Student: The target is a VapC family toxin from a type II toxin-antitoxin system of Sphingomonadales.

Target sequence: MILADSSLWIDHFRKPVPGLLERIESGEIVCHPFVVGELAAGSLHPHHRIILLLRSLRSLNQVSNTDFFDFLEVEELNGRGLGFVDIHLLASIAKTPPAKLWTGDRRLREQAERLGLSFTPD

Starting minibinder, 69 residues: MSESKEEIEEEIEELIREIEAESKELARAKKELAEEKDEEKREELKKAIIEIKLYMALHSRLVKQLKNQ

Predicted complex (target, then binder):
Amino acid sequence: MILADSSLWIDHFRKPVPGLLERIESGEIVCHPFVVGELAAGSLHPHHRIILLLRSLRSLNQVSNTDFFDFLEVEELNGRGLGFVDIHLLASIAKTPPAKLWTGDRRLREQAERLGLSFTPD
Amino acid sequence: MSESKEEIEEEIEELIREIEAESKELARAKKELAEEKDEEKREELKKAIIEIKLYMALHSRLVKQLKNQ
């Protein structure tokens, strides 16, 4: 299970991300409600149909408010340049072994690597 | 569960028809790109091709998911 975050999808719309389409077809790619929400709300123009199709993929569960704040504190994610959604994604992945994060964002990738939650293609 | 086997088969057939249409659209877009000389239009065609290939991959995944039900 590989969760592609919003940055990776945005990268793909600009220039194809190697291995993404193959992993979609094989069923390795999962979604998250907040990834779909960010894409739908953003200034990027993915067709509405792409948003609907992403909602049809297997999805990780959003963590509870309690689990989010516990994860944020225990893993010391404050002040590392991560947003609310970024931390939610890491929390959902940590709760769903063997899920890993695939991201185009360097700061998020560094924290995912520190936590052993990063997917590195190849 | 209210969804019948017939309803699932109909959904699969619709997705397969969409993949077939997208395959033809992809072939047309690639041909247009090979002949297009205007750089702005070439970039538009490249973006369209990225999206068509993504639609095809997503539709193919959904067909496999439905067949495993």

How does this binder sit?

Tutor: Its second helix supplies most of the interface. Binder L54 rests against target W9, F13, L21 and I50, and binder L58 against target L53, L54 and L57. Around them, binder I50, Y55, A57, H59 and L62 add packing, while binder R61 and K64 hydrogen-bond to the target backbone around E25. From the first helix, binder E18 forms a salt bridge with target R49. All structures and outcomes here are computer predictions, not measurements.

Student: What happens with the binder replacements L54M+L58E?

Tutor: They are predicted to be severely damaging. Both leucines lay on hydrophobic target residues, and the new design has no reliable placement. Burying a charged glutamate among the target's leucines is probably costly, though the methionine may contribute too.

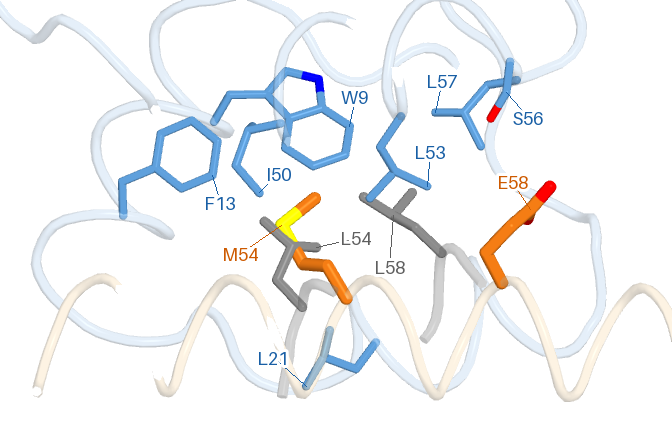
L54M+L58E near target W9, F13, L53 and L57, with old side chains gray, new ones orange and target residues blue. Dashes in these pictures mark polar contacts in a single prediction; the text goes by what most predictions agree on, which may be fewer bonds.

Student: And K53F+K64Y?

Tutor: That design ranks worse than the start. Binder F53 leans on target L21, which the lysine only grazed. But Y64 gives up the hydrogen bond to the backbone of target E25, and binder R61 loses its bond to target S26. The added packing may not repay those losses.

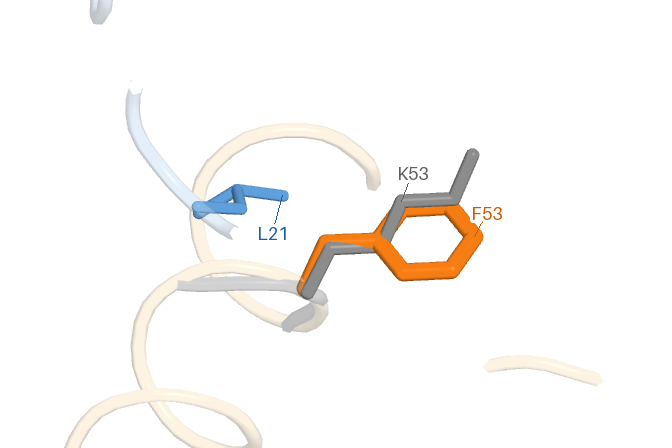
K53F beside target L21.

Student: What about E18M+L54N?

Tutor: It is far less likely to bind, by the model. Binder M18 trades the salt bridge for packing against target R49 and L52, while N54 leaves the hydrophobic patch for target P16. The binder shifts, gaining first-helix contacts as its I50 loses target H12 and P16. Polar asparagine plausibly suits that patch poorly.

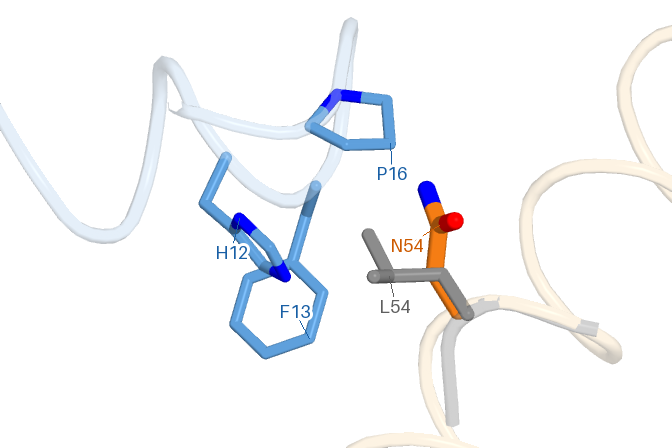
L54N near target H12, F13 and P16, with the old binder laid onto the new pose.

Student: How does Y55V+A57Y fare?

Tutor: It ranks far worse. Binder Y55 lay against target R49, I50 and L53, and A57 against target L21 and E25. No dependable arrangement emerges afterward, so it is only an inference that tyrosine is too bulky for the alanine's place.

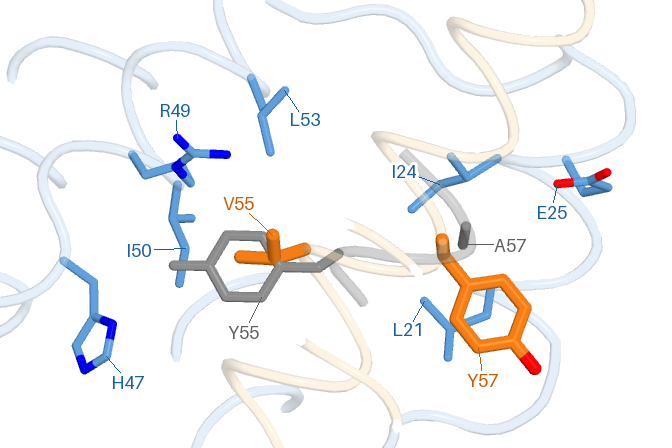
Y55V+A57Y near target L21, E25, R49 and L53.

Student: And I50K+R61T?

Tutor: The pair is predicted to be strongly deleterious. Binder K50 keeps target P16 but loses H12. The shorter T61 touches and hydrogen-bonds to target I24, giving up the arginine's reach to target E25, S26 and G27. Despite gains around target L57, binder L54 loses target W9 and F13, and binder E18 its salt bridge. The original residues may help seat the helix.

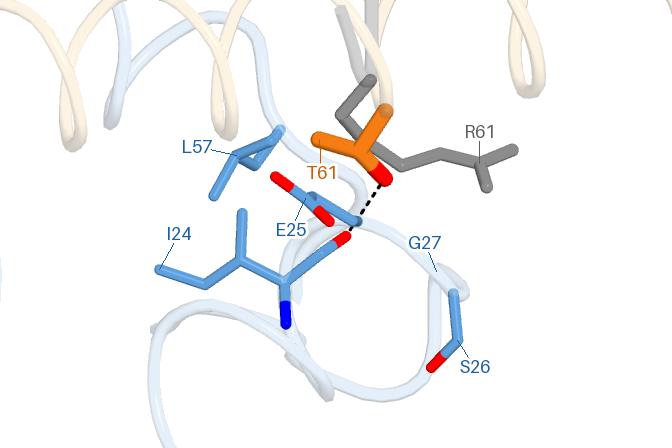
R61T beside target I24, E25, S26 and G27.

Student: What does E51A+S60R do?

Tutor: It is predicted to be beneficial and becomes the running best. Binder S60 had no lasting partner, whereas R60 lies against target E25 and forms a salt bridge with it. Binder E51 only skimmed target H45, H47 and I50, and A51 just brushes target F13. Binder R61 also gains packing with target E25, though binder L58 loses target L54. The new charge pair is an appealing explanation, but the alanine could matter too.

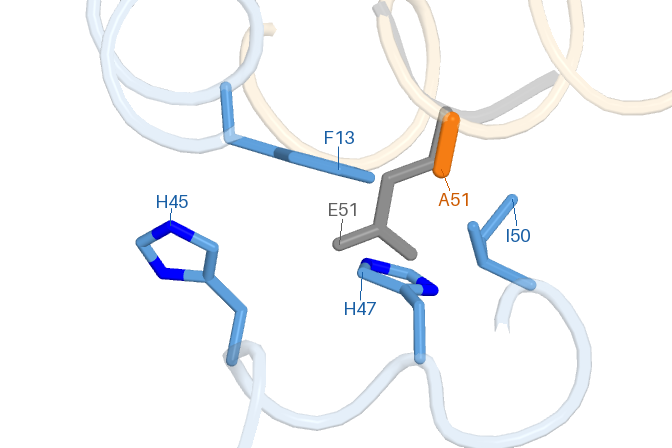
E51A near target F13, H45, H47 and I50.

Student: With those carried forward, what about L58Y+Q65I?

Tutor: That is predicted to be very damaging. Binder L58 nestled against target I24, L53 and L57, and Q65 hydrogen-bonded to the backbone of target S56. The new design cannot be placed with confidence. Tyrosine may crowd the leucine's site, and an isoleucine side chain cannot hydrogen-bond.

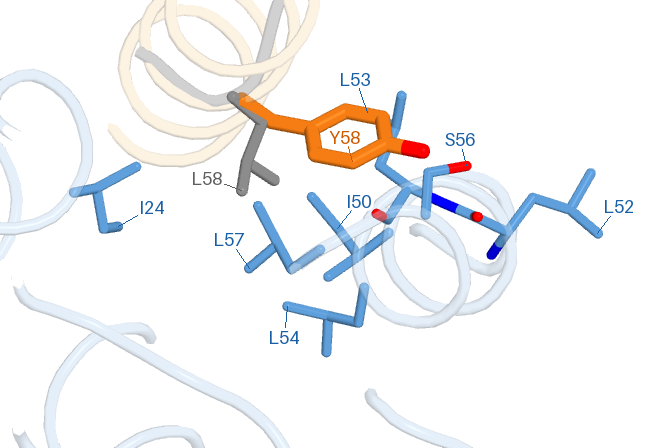
L58Y laid onto the earlier design's pose, near target I24, L53 and L57.

Student: And Y55L+H59E?

Tutor: This design ranks better and takes over as the running best. Binder L55 keeps the tyrosine's contacts with target R49 and I50, though not L53. Binder E59 touches target L53 as the histidine did, and adds a salt bridge to target R49. Binder L58 also regains target L54, and binder R61 reaches target L57. Charge pairing and a closer fit may both help.

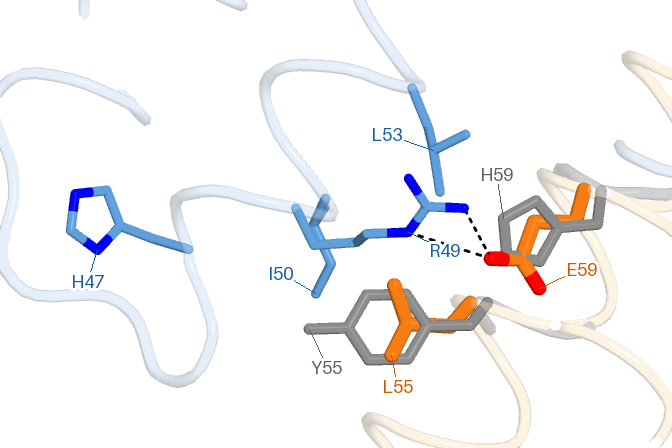
Y55L+H59E near target H47, R49, I50 and L53.

Student: Building on that, how does L58I+E59P do?

Tutor: It is less likely to bind, by the model. Binder I58 keeps the target leucines but loses target I24, and P59 touches target L53 without the salt bridge. Binder R61 also loses its hydrogen bond to target E25. Proline lacks the backbone hydrogen a helix needs, so it may distort this stretch.

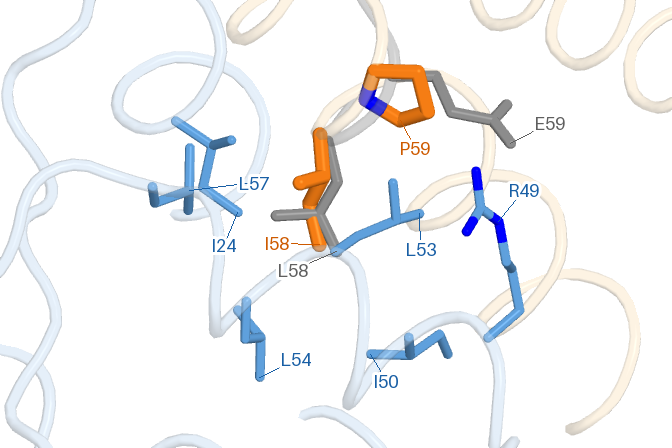
L58I+E59P near target I24, R49, L53 and L57.

Student: What about L55V+E59Q?

Tutor: It is predicted to be neutral, so the running best stands. Binder V55 holds target R49 and I50 and adds L53. Binder Q59 keeps target L53 but drops the salt bridge, while binder E22 now pairs with target R49, perhaps compensating.

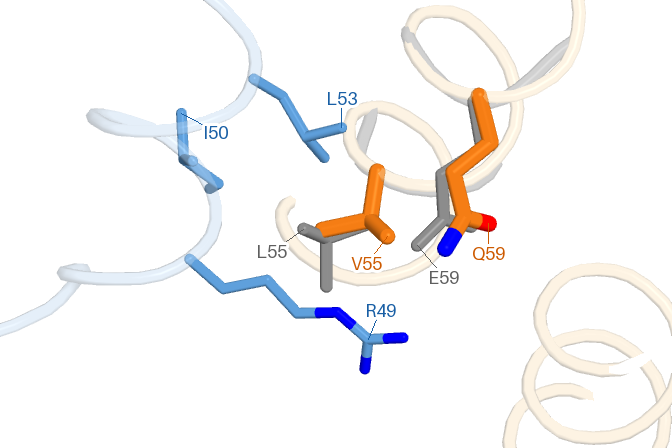
L55V+E59Q beside target R49, I50 and L53.

Student: And K5R+E10A?

Tutor: The design ranks about the same and is not kept. Both positions lie in the binder's first helix and make no sustained target contact before or after, which probably explains it.

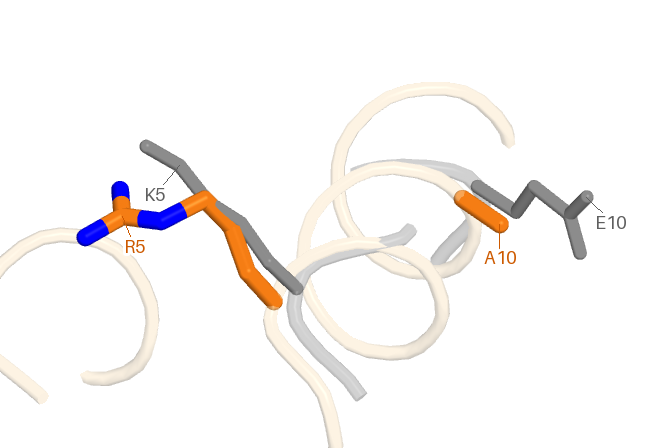
K5R+E10A, with no target residue close enough to draw.

Student: What comes of L54F+L58F?

Tutor: The prediction is deleterious. Binder F54 keeps target W9 and F13 but exchanges L21 and I50 for L53, while F58 loses target L54. Binder I50 also slips off target H12, and binder E59 loses its salt bridge. The rings are hydrophobic, but their bulk may displace neighboring contacts.

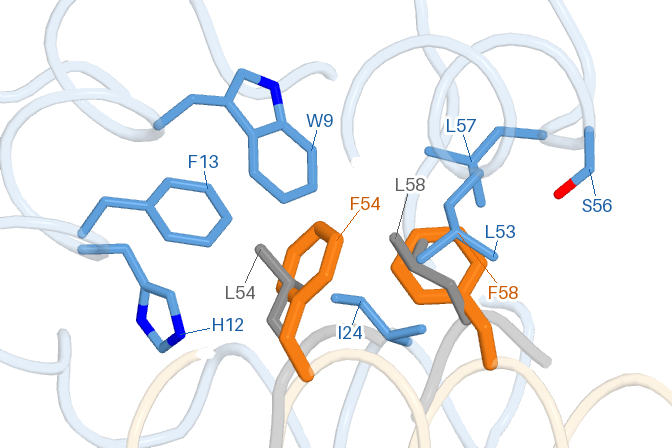
L54F+L58F near target W9, F13, I24 and L53.

Student: How about L55I+K64Y?

Tutor: These replacements are predicted to be tolerated, leaving the running best unchanged. Binder I55 meets target R49 and I50 just as leucine did. Binder Y64 and R61 both go without their hydrogen bonds to the backbone of target E25, so those bonds seem dispensable here.

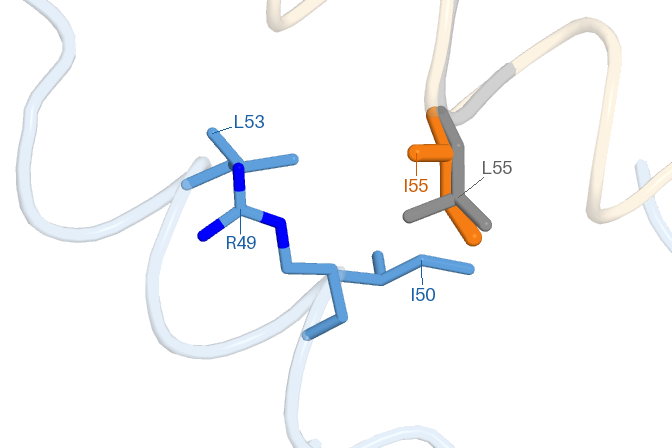
L55I beside target R49, I50 and L53.

Student: And L55V+E59P?

Tutor: It ranks far worse. Binder V55 retains only target R49, P59 has no stable contact, and binder A57 and L58 lose some partners. This design differs from the neutral L55V+E59Q only at position 59, which singles out proline. Binder E22 pairs with target R49 in both, so helix distortion is a likelier cause than the missing charge.

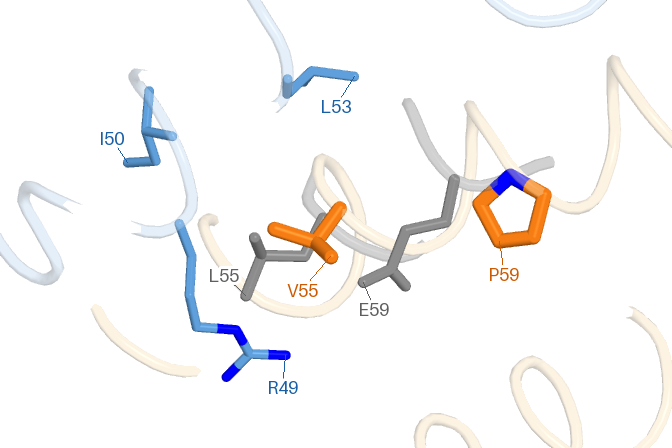
L55V+E59P beside target R49, I50 and L53.

Student: What does I16K+A27G do?

Tutor: It is predicted to be neutral and is not carried forward. Neither of these first-helix binder positions engages the target steadily, before or after. Glycine can loosen a helix, but no penalty shows here.

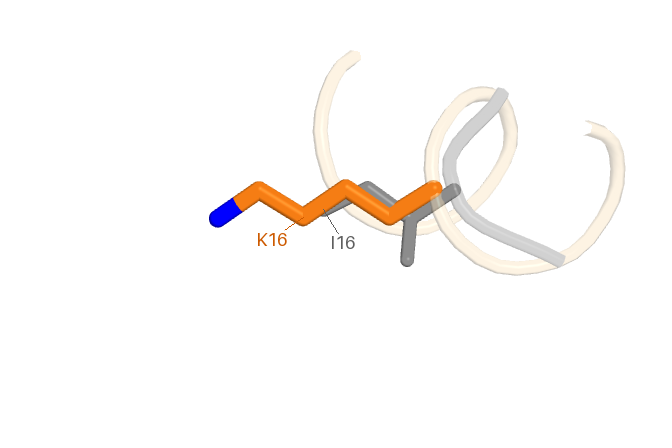
I16K, with no target residue near enough to show.

Student: And I50A+L54F?

Tutor: By the model, it is less likely to bind. Binder A50 keeps target P16 but loses H12 and F13. Binder F54 retains the leucine's partners and adds target H12 and I24, yet binder L58 loses target L57, and binder R60 its packing against target E25. A wider reach at one position may come at the expense of the others.

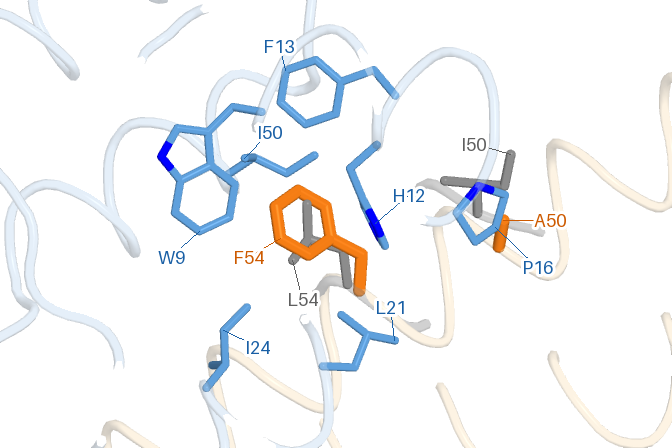
I50A+L54F near target W9, H12, F13 and P16.

Student: Which design is best overall?

Tutor: The one carrying E51A+Y55L+H59E+S60R. It ranks better than the start, and its interface is predicted with confidence.

Final sequence: MSESKEEIEEEIEELIREIEAESKELARAKKELAEEKDEEKREELKKAIIAIKLLMALERRLVKQLKNQ

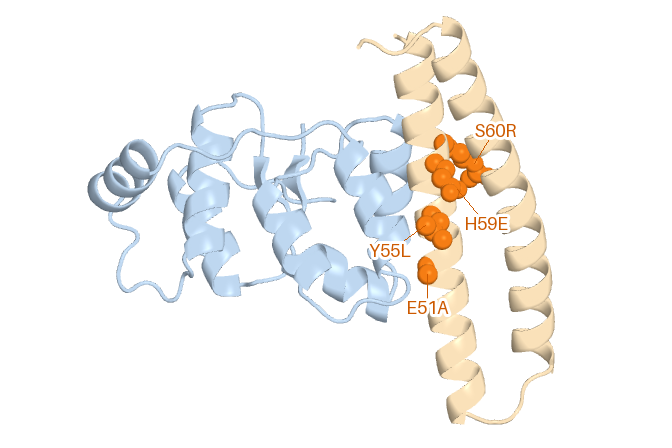
The whole final complex, with the target pale blue, the binder pale orange and side chains that differ from the start as orange spheres.

Student: So what does this target want from a binder?

Tutor: The predictions favor an unbroken helix with medium-sized aliphatic side chains on its contact face. Binder I50 and L54 cover the patch around target F13, and binder L58 lies among the target's leucines. Position 55 accepts leucine, isoleucine or, in one pairing, valine, while alanine appears to suit 57.

Around that core, they favor complementary charges, with binder E59 facing target R49 and binder R60 facing target E25, although glutamine at 59 can be tolerated. They also favor keeping binder R61 and Q65, which reach the target backbone.

They disfavor proline at 59 most clearly. Designs with polar, charged or aromatic replacements at 54 or 58, tyrosine at 57, or lysine or alanine at 50 also rank worse, but those replacements came in pairs, so their individual blame remains an inference.